# A helical minibinder against an oomycete trafficking protein

A glycine lay among the bulky side chains of one target helix, leaving a gap in a surface of leucines and phenylalanines. The target was a trafficking protein particle complex subunit from Oomycota, and the binder was a 90-residue helical protein. All structures and binding outcomes here were predicted by a model, not measured.

Target sequence: MIYNLYIFNRAGACLLYEEWNRSSDAMTLSDAEEEKRLMFGLIFSLKEFLRKMAPTASTTSSQSLKTFKTDTYTCHHLETASGLRFILTSDNNTGDLQDVLQHLYGNLYVELVTKNPVHDAKSTKPIKCKLFRHSVRQYMESLPCFR

Starting binder, the first lead: MSAEEFIEEAVEIEDRVVRRAEDGSEYMKASSEIYDEAKEEFGENAALAFLYRVAARNYRLMPGYGFKGPDSLGILLDKLKELLEERMSQ

Modelled complex:
């Protein structure tokens, strides 16, 4: 079961947040805004720690942040060359979602947002494109692991 | 003030920023400024300890903290702590 999608830009602004399902655990983090803030903070602090600890430009350190699990969900992370961060959360039984993240970026975001003539790549504002938002939901709902 | 006292206060400041920021830009700025200050005043190992403690605190606030199964964040954080301790012993 896939829960949430976050898209952050290089500056850490949340360009998209979608929630399709929620973990049945009604803990203190049922607030989507707090979860969004903590998710970004965790990813950023881990990435910065690994970057500053490693004297090498090894891609191995970056790969260690692609997938990690908690008690109630798995986080799947893709960072693009332009510094966008795509984050999907799922239950712990869903398996690898890296191909899904690549599709969301390469087939949907690039085609419907980046190539849109009115798109401002430096904007920190949420993505308003209804076609993009609908295409993301439609693609995600087509996945066997979505539910 | 000692490095440890600085780091404890810095983690509390960062926690408040994470909880109240509207987006990550405010968090990144605050975290980067604190890191740079720690490095200037107490050296890079103290600045790295700040980042580790921030990551560990953010994890503790998330649902399901403490899970140590395969591919868990708990095991990742344990490994990162070991790397930091190894660096500090050199």

Each round altered the current lead and was compared with it.

## The binder's loop and the target's F49 patch

Round 1 combined P63L and P70Y. In the loop between binder helices 3 and 4, P63 rested on target M27, L29 and Y73, while P70 grazed target K69. Predicted affinity fell sharply, and the variant was dropped. No reliable pose emerged. Proline restricts the backbone, so losing both may have loosened the loop.

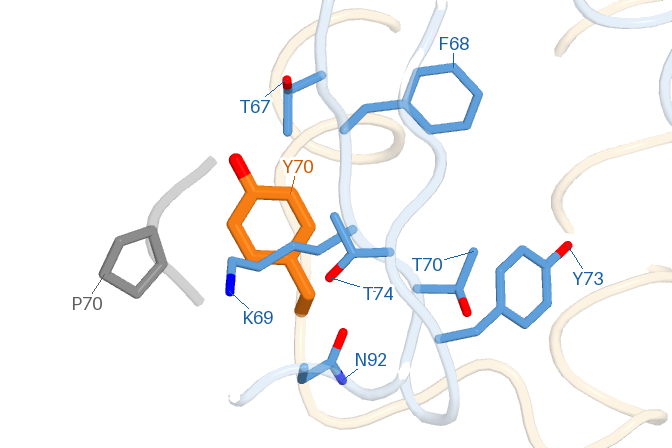
P70Y laid onto the lead's pose near target K69 and T70, with the old side chain gray, the new one orange and target residues blue. In every panel, a dashed line is a polar contact in that particular model; the text follows the consensus of the predictions, so the two can differ.

Round 2 paired Y35G in helix 2 with L84E in helix 4. Y35 lay against target K52, and L84 brushed target F49 and M53. By the model, this variant was far less likely to bind, and its placement was uncertain. Glycine could have destabilized its helix, and glutamate would have brought charge to a nonpolar patch.

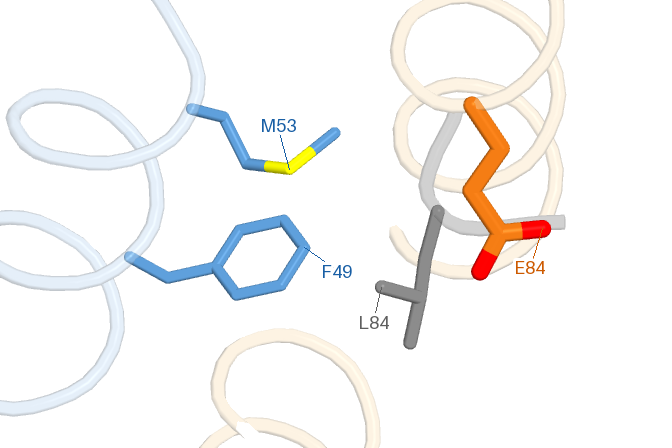
L84E laid onto the lead's pose beside target F49 and M53.

Round 3 made S72T, L73I and L80I in helix 4. S72 barely reached target K69. L73 packed against target L42, L46 and F68 and shared a backbone hydrogen bond with K69, while L80 covered target F49 and L50. The set was expected to reduce affinity. T72 took over the K69 bond, but I73 lost L42 and I80 lost L50, suggesting that isoleucine, branched nearer the backbone, fitted less well.

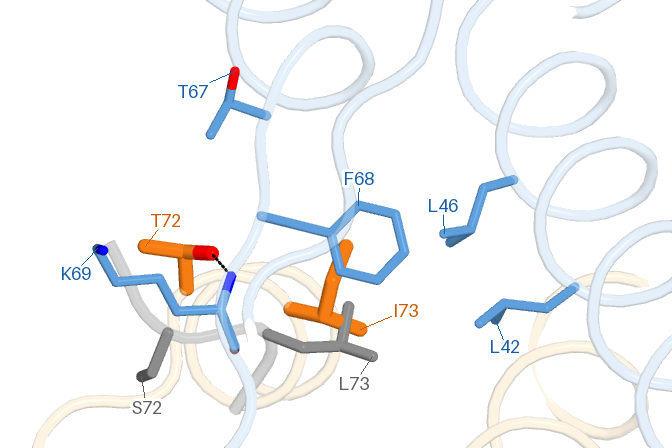
L73I and S72T with target L42, L46, F68 and K69.

In round 4, R19Y replaced a helix 1 arginine that formed a salt bridge with target E34 and a backbone hydrogen bond with target R37. L48F replaced a helix 3 leucine touching target F49, K52 and M53. Predicted affinity decreased. Y19 found no stable partner and F48 lost target F49, either of which could have been responsible.

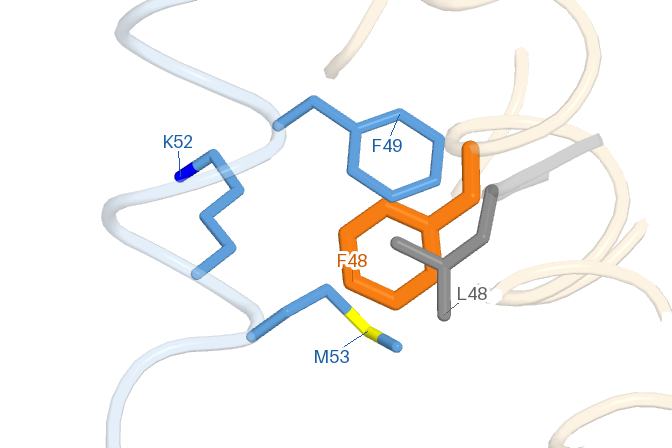
L48F beside target F49, K52 and M53.

Round 5 tried L48I at the same patch, together with S31W, where a helix 2 serine skimmed target F44. Predicted affinity was essentially unchanged, so the starting design remained the current lead. I48 kept leucine's partners, and W31 lay on target F44 and S45. Both shapes seemed tolerated, without a net gain.

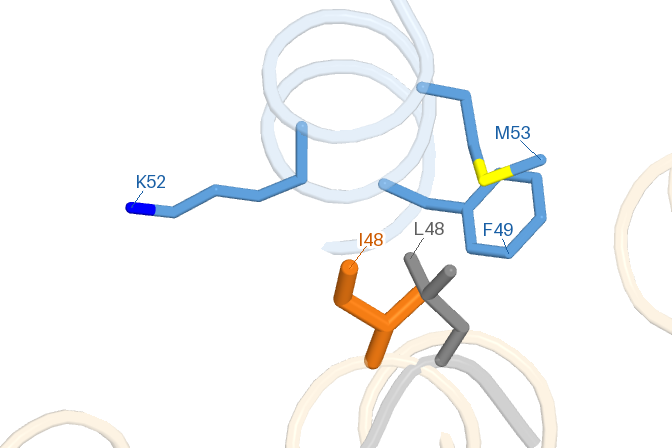
L48I beside target F49, K52 and M53.

## The surface around target G41

Round 6 brought V18A, V54S and M62L. V18 touched target R37 and L38, V54 in helix 3 rested on target S45, and the loop residue M62 only grazed target M39, L42 and Y73. The combination was predicted to boost binding and became the current lead. A18 kept a backbone hydrogen bond to R37, S54 and binder Y27 both formed hydrogen bonds with S45, and L62 settled onto target L38, M39 and L42. Matching hydroxyl with hydroxyl and leucine with a nonpolar surface plausibly helped, though no substitution was tested alone.

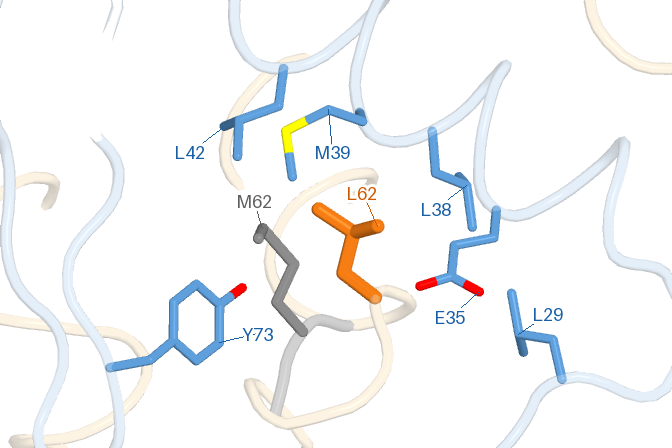
M62L among target L38, M39, L42 and Y73.

Round 7 introduced S31F, N58V and L77M. In the new lead, S31 touched target F44, N58 in helix 3 lay over target L38, G41 and L42, and L77 in helix 4 brushed target L46. A large loss of affinity was predicted, with no dependable pose. Since tryptophan had been tolerated at position 31, suspicion fell more on the other two substitutions.

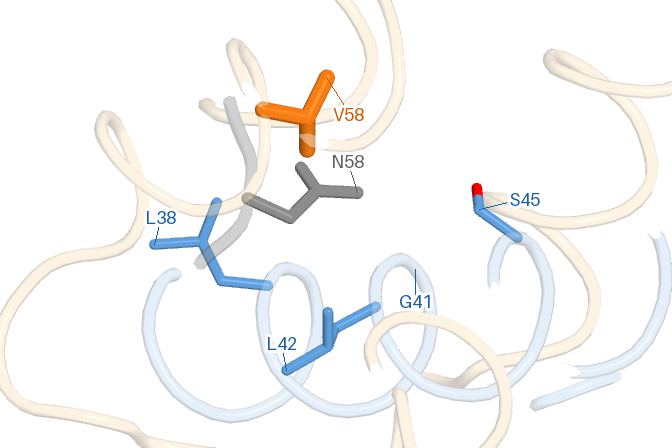
N58V laid onto the lead's pose near target L38, G41, L42 and S45.

Round 8 combined G24N, S54A and P63A. The backbone of G24, in the binder's first loop, bonded to target A11 and G12. S54 bonded to target S45, and P63 touched target L29 and E35. Predicted affinity dropped steeply. The pose shifted, and although N24 still bonded to A11 and G12, A54 could offer no hydroxyl and A63 lost its hold. Those losses may have outweighed the new packing of N24 on target F40.

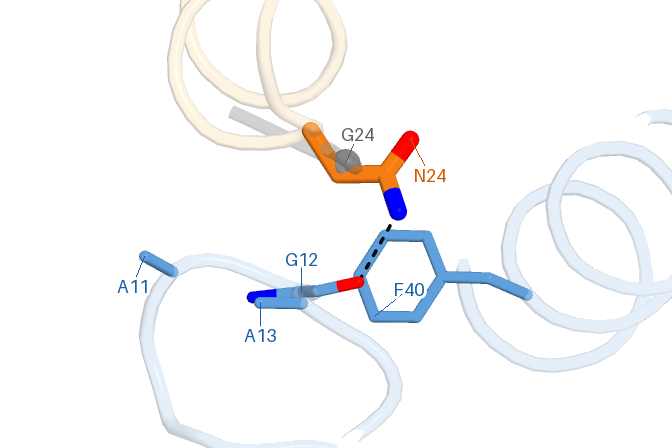
G24N beside target A11, G12, A13 and F40.

Round 9 placed aromatic rings with M28Y and N58F. M28 in helix 2 touched target A11, F40 and F44, and N58 covered the G41 gap. The pair was expected to reduce affinity greatly. F58 kept asparagine's partners, but Y28 retained only F44, perhaps because a rigid ring could not follow the surface as methionine had.

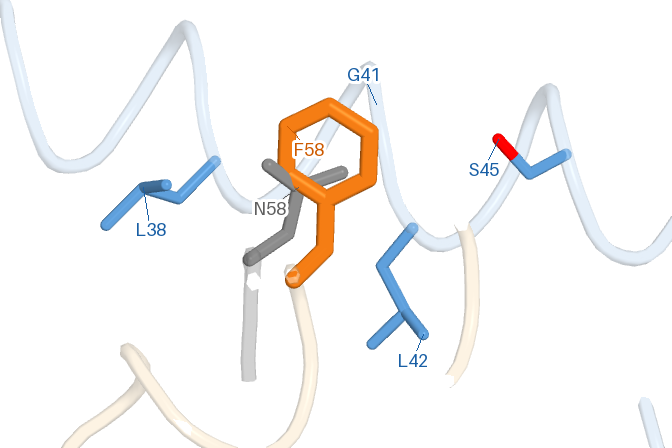
N58F against target L38, G41, L42 and S45.

Round 10 made subtler changes in helix 3, Y52F and N58D. Y52 packed against target F49, and N58 against target L38, G41 and L42. The model judged binding much less likely and could not place the binder with confidence. Burying a charge on this nonpolar surface would probably have been costly, although the missing tyrosine hydroxyl could also have mattered.

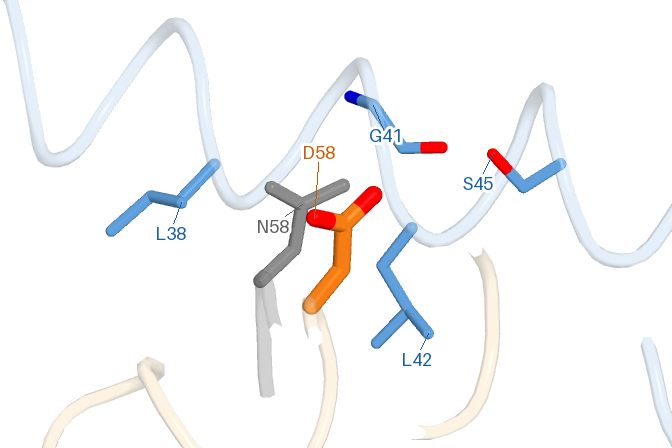
N58D near target L38, G41, L42 and S45.

Round 11 joined N58L, again over G41, with L62S, where leucine covered target L38, M39 and L42. These substitutions were predicted to diminish binding, and the round 6 design stayed the current lead. L58 lost L38, while S62 only skimmed L38 and M39. Serine was probably too small and polar for that patch.

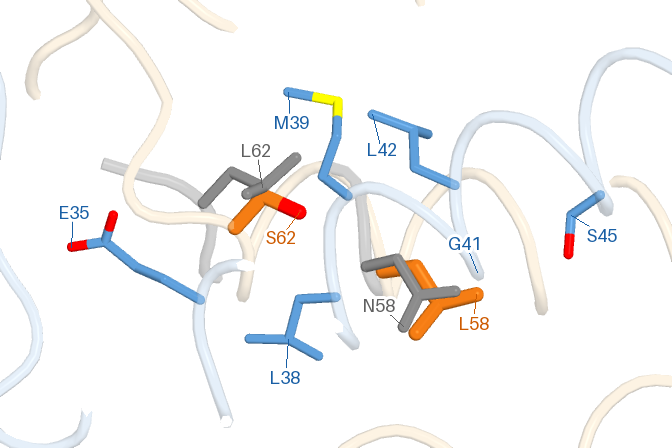
N58L and L62S with target L38, M39, G41 and L42.

## The flanks of the site

Round 12 enlarged two side chains with S31L and L51W. S31 met target F44, and L51 in helix 3 met target E48 and F49. Predicted affinity declined. W51 spread onto target F44 and S45, but L31 barely engaged them, binder Y27 lost F44, and binder K39 approached the like charge of target K52. The added bulk may have displaced useful neighbours.

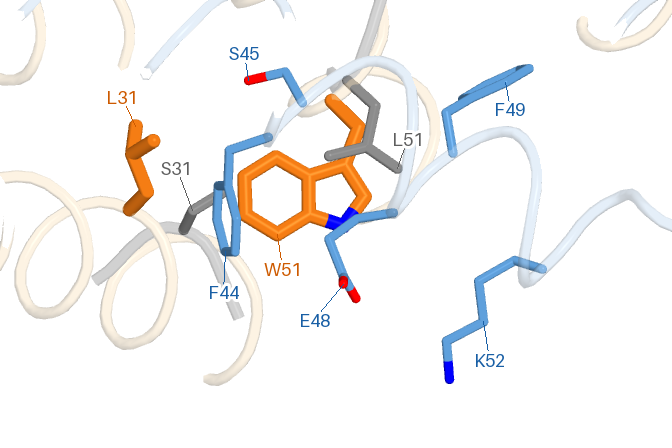
L51W and S31L near target F44, S45, E48 and F49.

Round 13 revisited R19Y and Y35G, this time together. R19 paired with target E34, and Y35 leaned on target K52. The variant was less likely to bind, by the model. Y19 merely brushed target R37, and G35 made no lasting contact, so both flanks presumably lost support. A pose survived, hinting that Y35G alone had not caused the collapse in round 2.

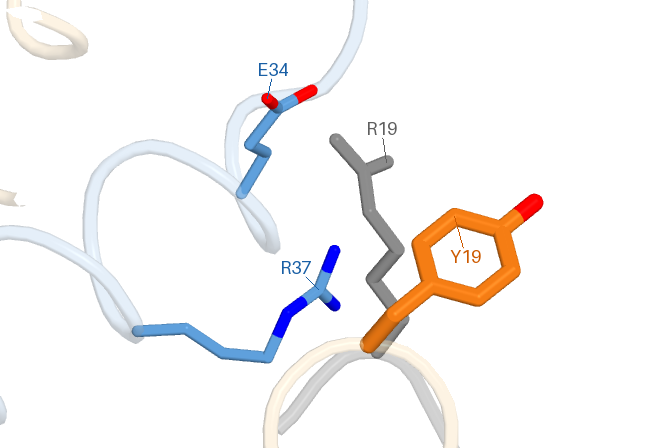
R19Y beside target E34 and R37.

Round 14 paired A10G with L61D. A10 in helix 1 had no steady partner, and L61 in helix 3 touched target L38. The pair was expected to enhance affinity and became the current lead. G10 stayed clear of the target, and D61 still touched L38. Elsewhere, binder S25, Y27 and M28 gained target A13, R37 and R10, respectively, while some backbone hydrogen bonds disappeared. The contacts did not clearly explain the gain.

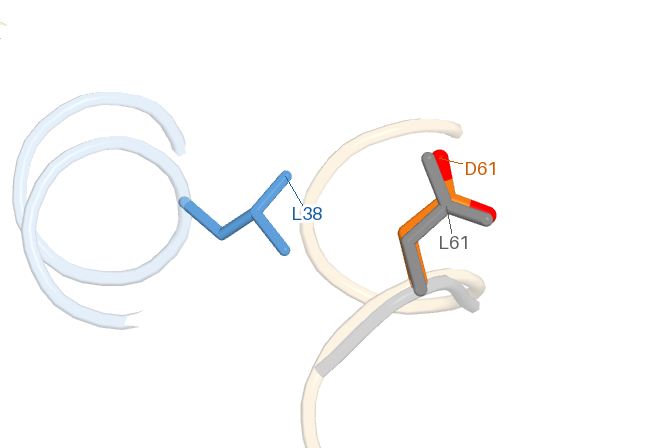
L61D beside target L38.

Round 15 made L48K, L73M and L80N. In this lead, L48 touched target M53, L73 touched target L42 and F68 and bonded to the K69 backbone, and L80 covered target F49 and L50. Predicted affinity decreased markedly. K48 lay against target K52 and M53, M73 traded L42 for L46 and lost its backbone bond, and N80 lost L50. The helix 4 losses echoed round 3, again suggesting a preference for leucine.

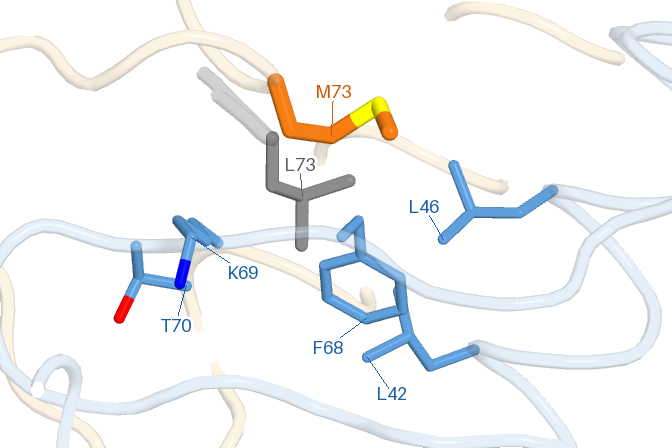
L73M with target L42, L46, F68 and K69.

Round 16 combined Y35T, L48F and L62T, whose original residues touched target K52, M53, and L38 with M39, respectively. The set was predicted to diminish binding severely and was discarded. No trustworthy pose remained to apportion blame, though threonine would likely have covered less surface than either tyrosine or leucine.

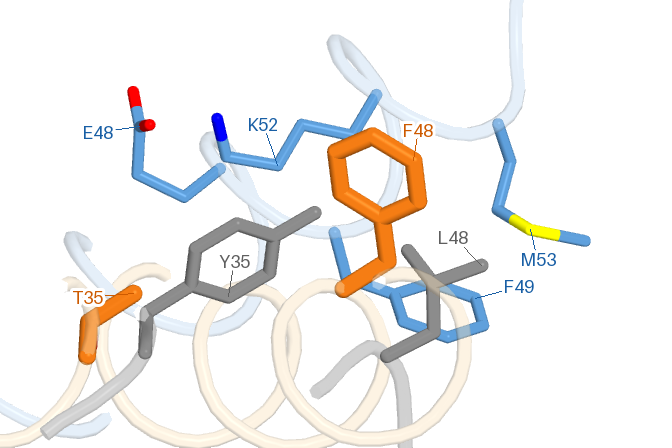
L48F and Y35T laid onto the lead's pose near target F49, K52 and M53.

## The interface as a whole

The best design was the round 14 lead, carrying A10G, V18A, V54S, L61D and M62L. Its interface was confidently modelled, and it was predicted to be far more likely to bind than the start.

Final binder: MSAEEFIEEGVEIEDRVARRAEDGSEYMKASSEIYDEAKEEFGENAALAFLYRSAARNYRDLPGYGFKGPDSLGILLDKLKELLEERMSQ

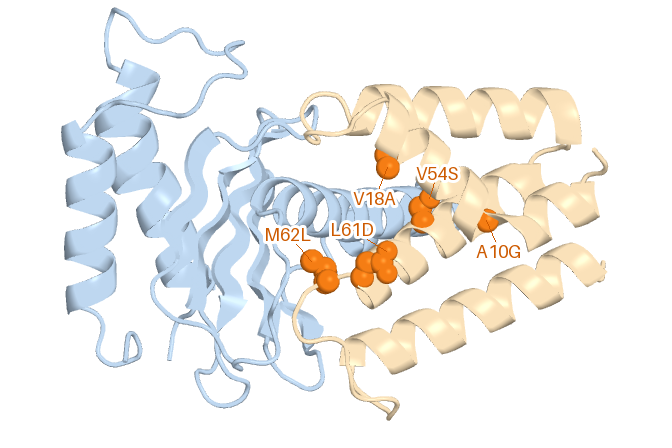
The final complex, with the target pale blue, the binder pale orange and side chains that differ from the start as orange spheres.

Because substitutions always came in groups, preferences at single positions remained inferences. The predictions favored nonpolar coverage of the target's helical face: binder L62 on L38 and M39, L73 on L42 and F68, L80 on F49 and L50, and leucine or isoleucine at position 48 near M53. They also favored binder Y27 and a flexible M28 around target F44, a small hydroxyl at position 54 facing target S45, and a compact, neutral N58 over target G41. At the edges, they supported keeping binder R19, Y35 and P63, while position 61 accepted aspartate.

The predictions disfavored variants that removed the loop prolines, replaced N58, or put polar residues at binder positions 62, 80 or 84. Larger aromatic side chains at positions 28, 31, 48 and 51 brought no predicted gain.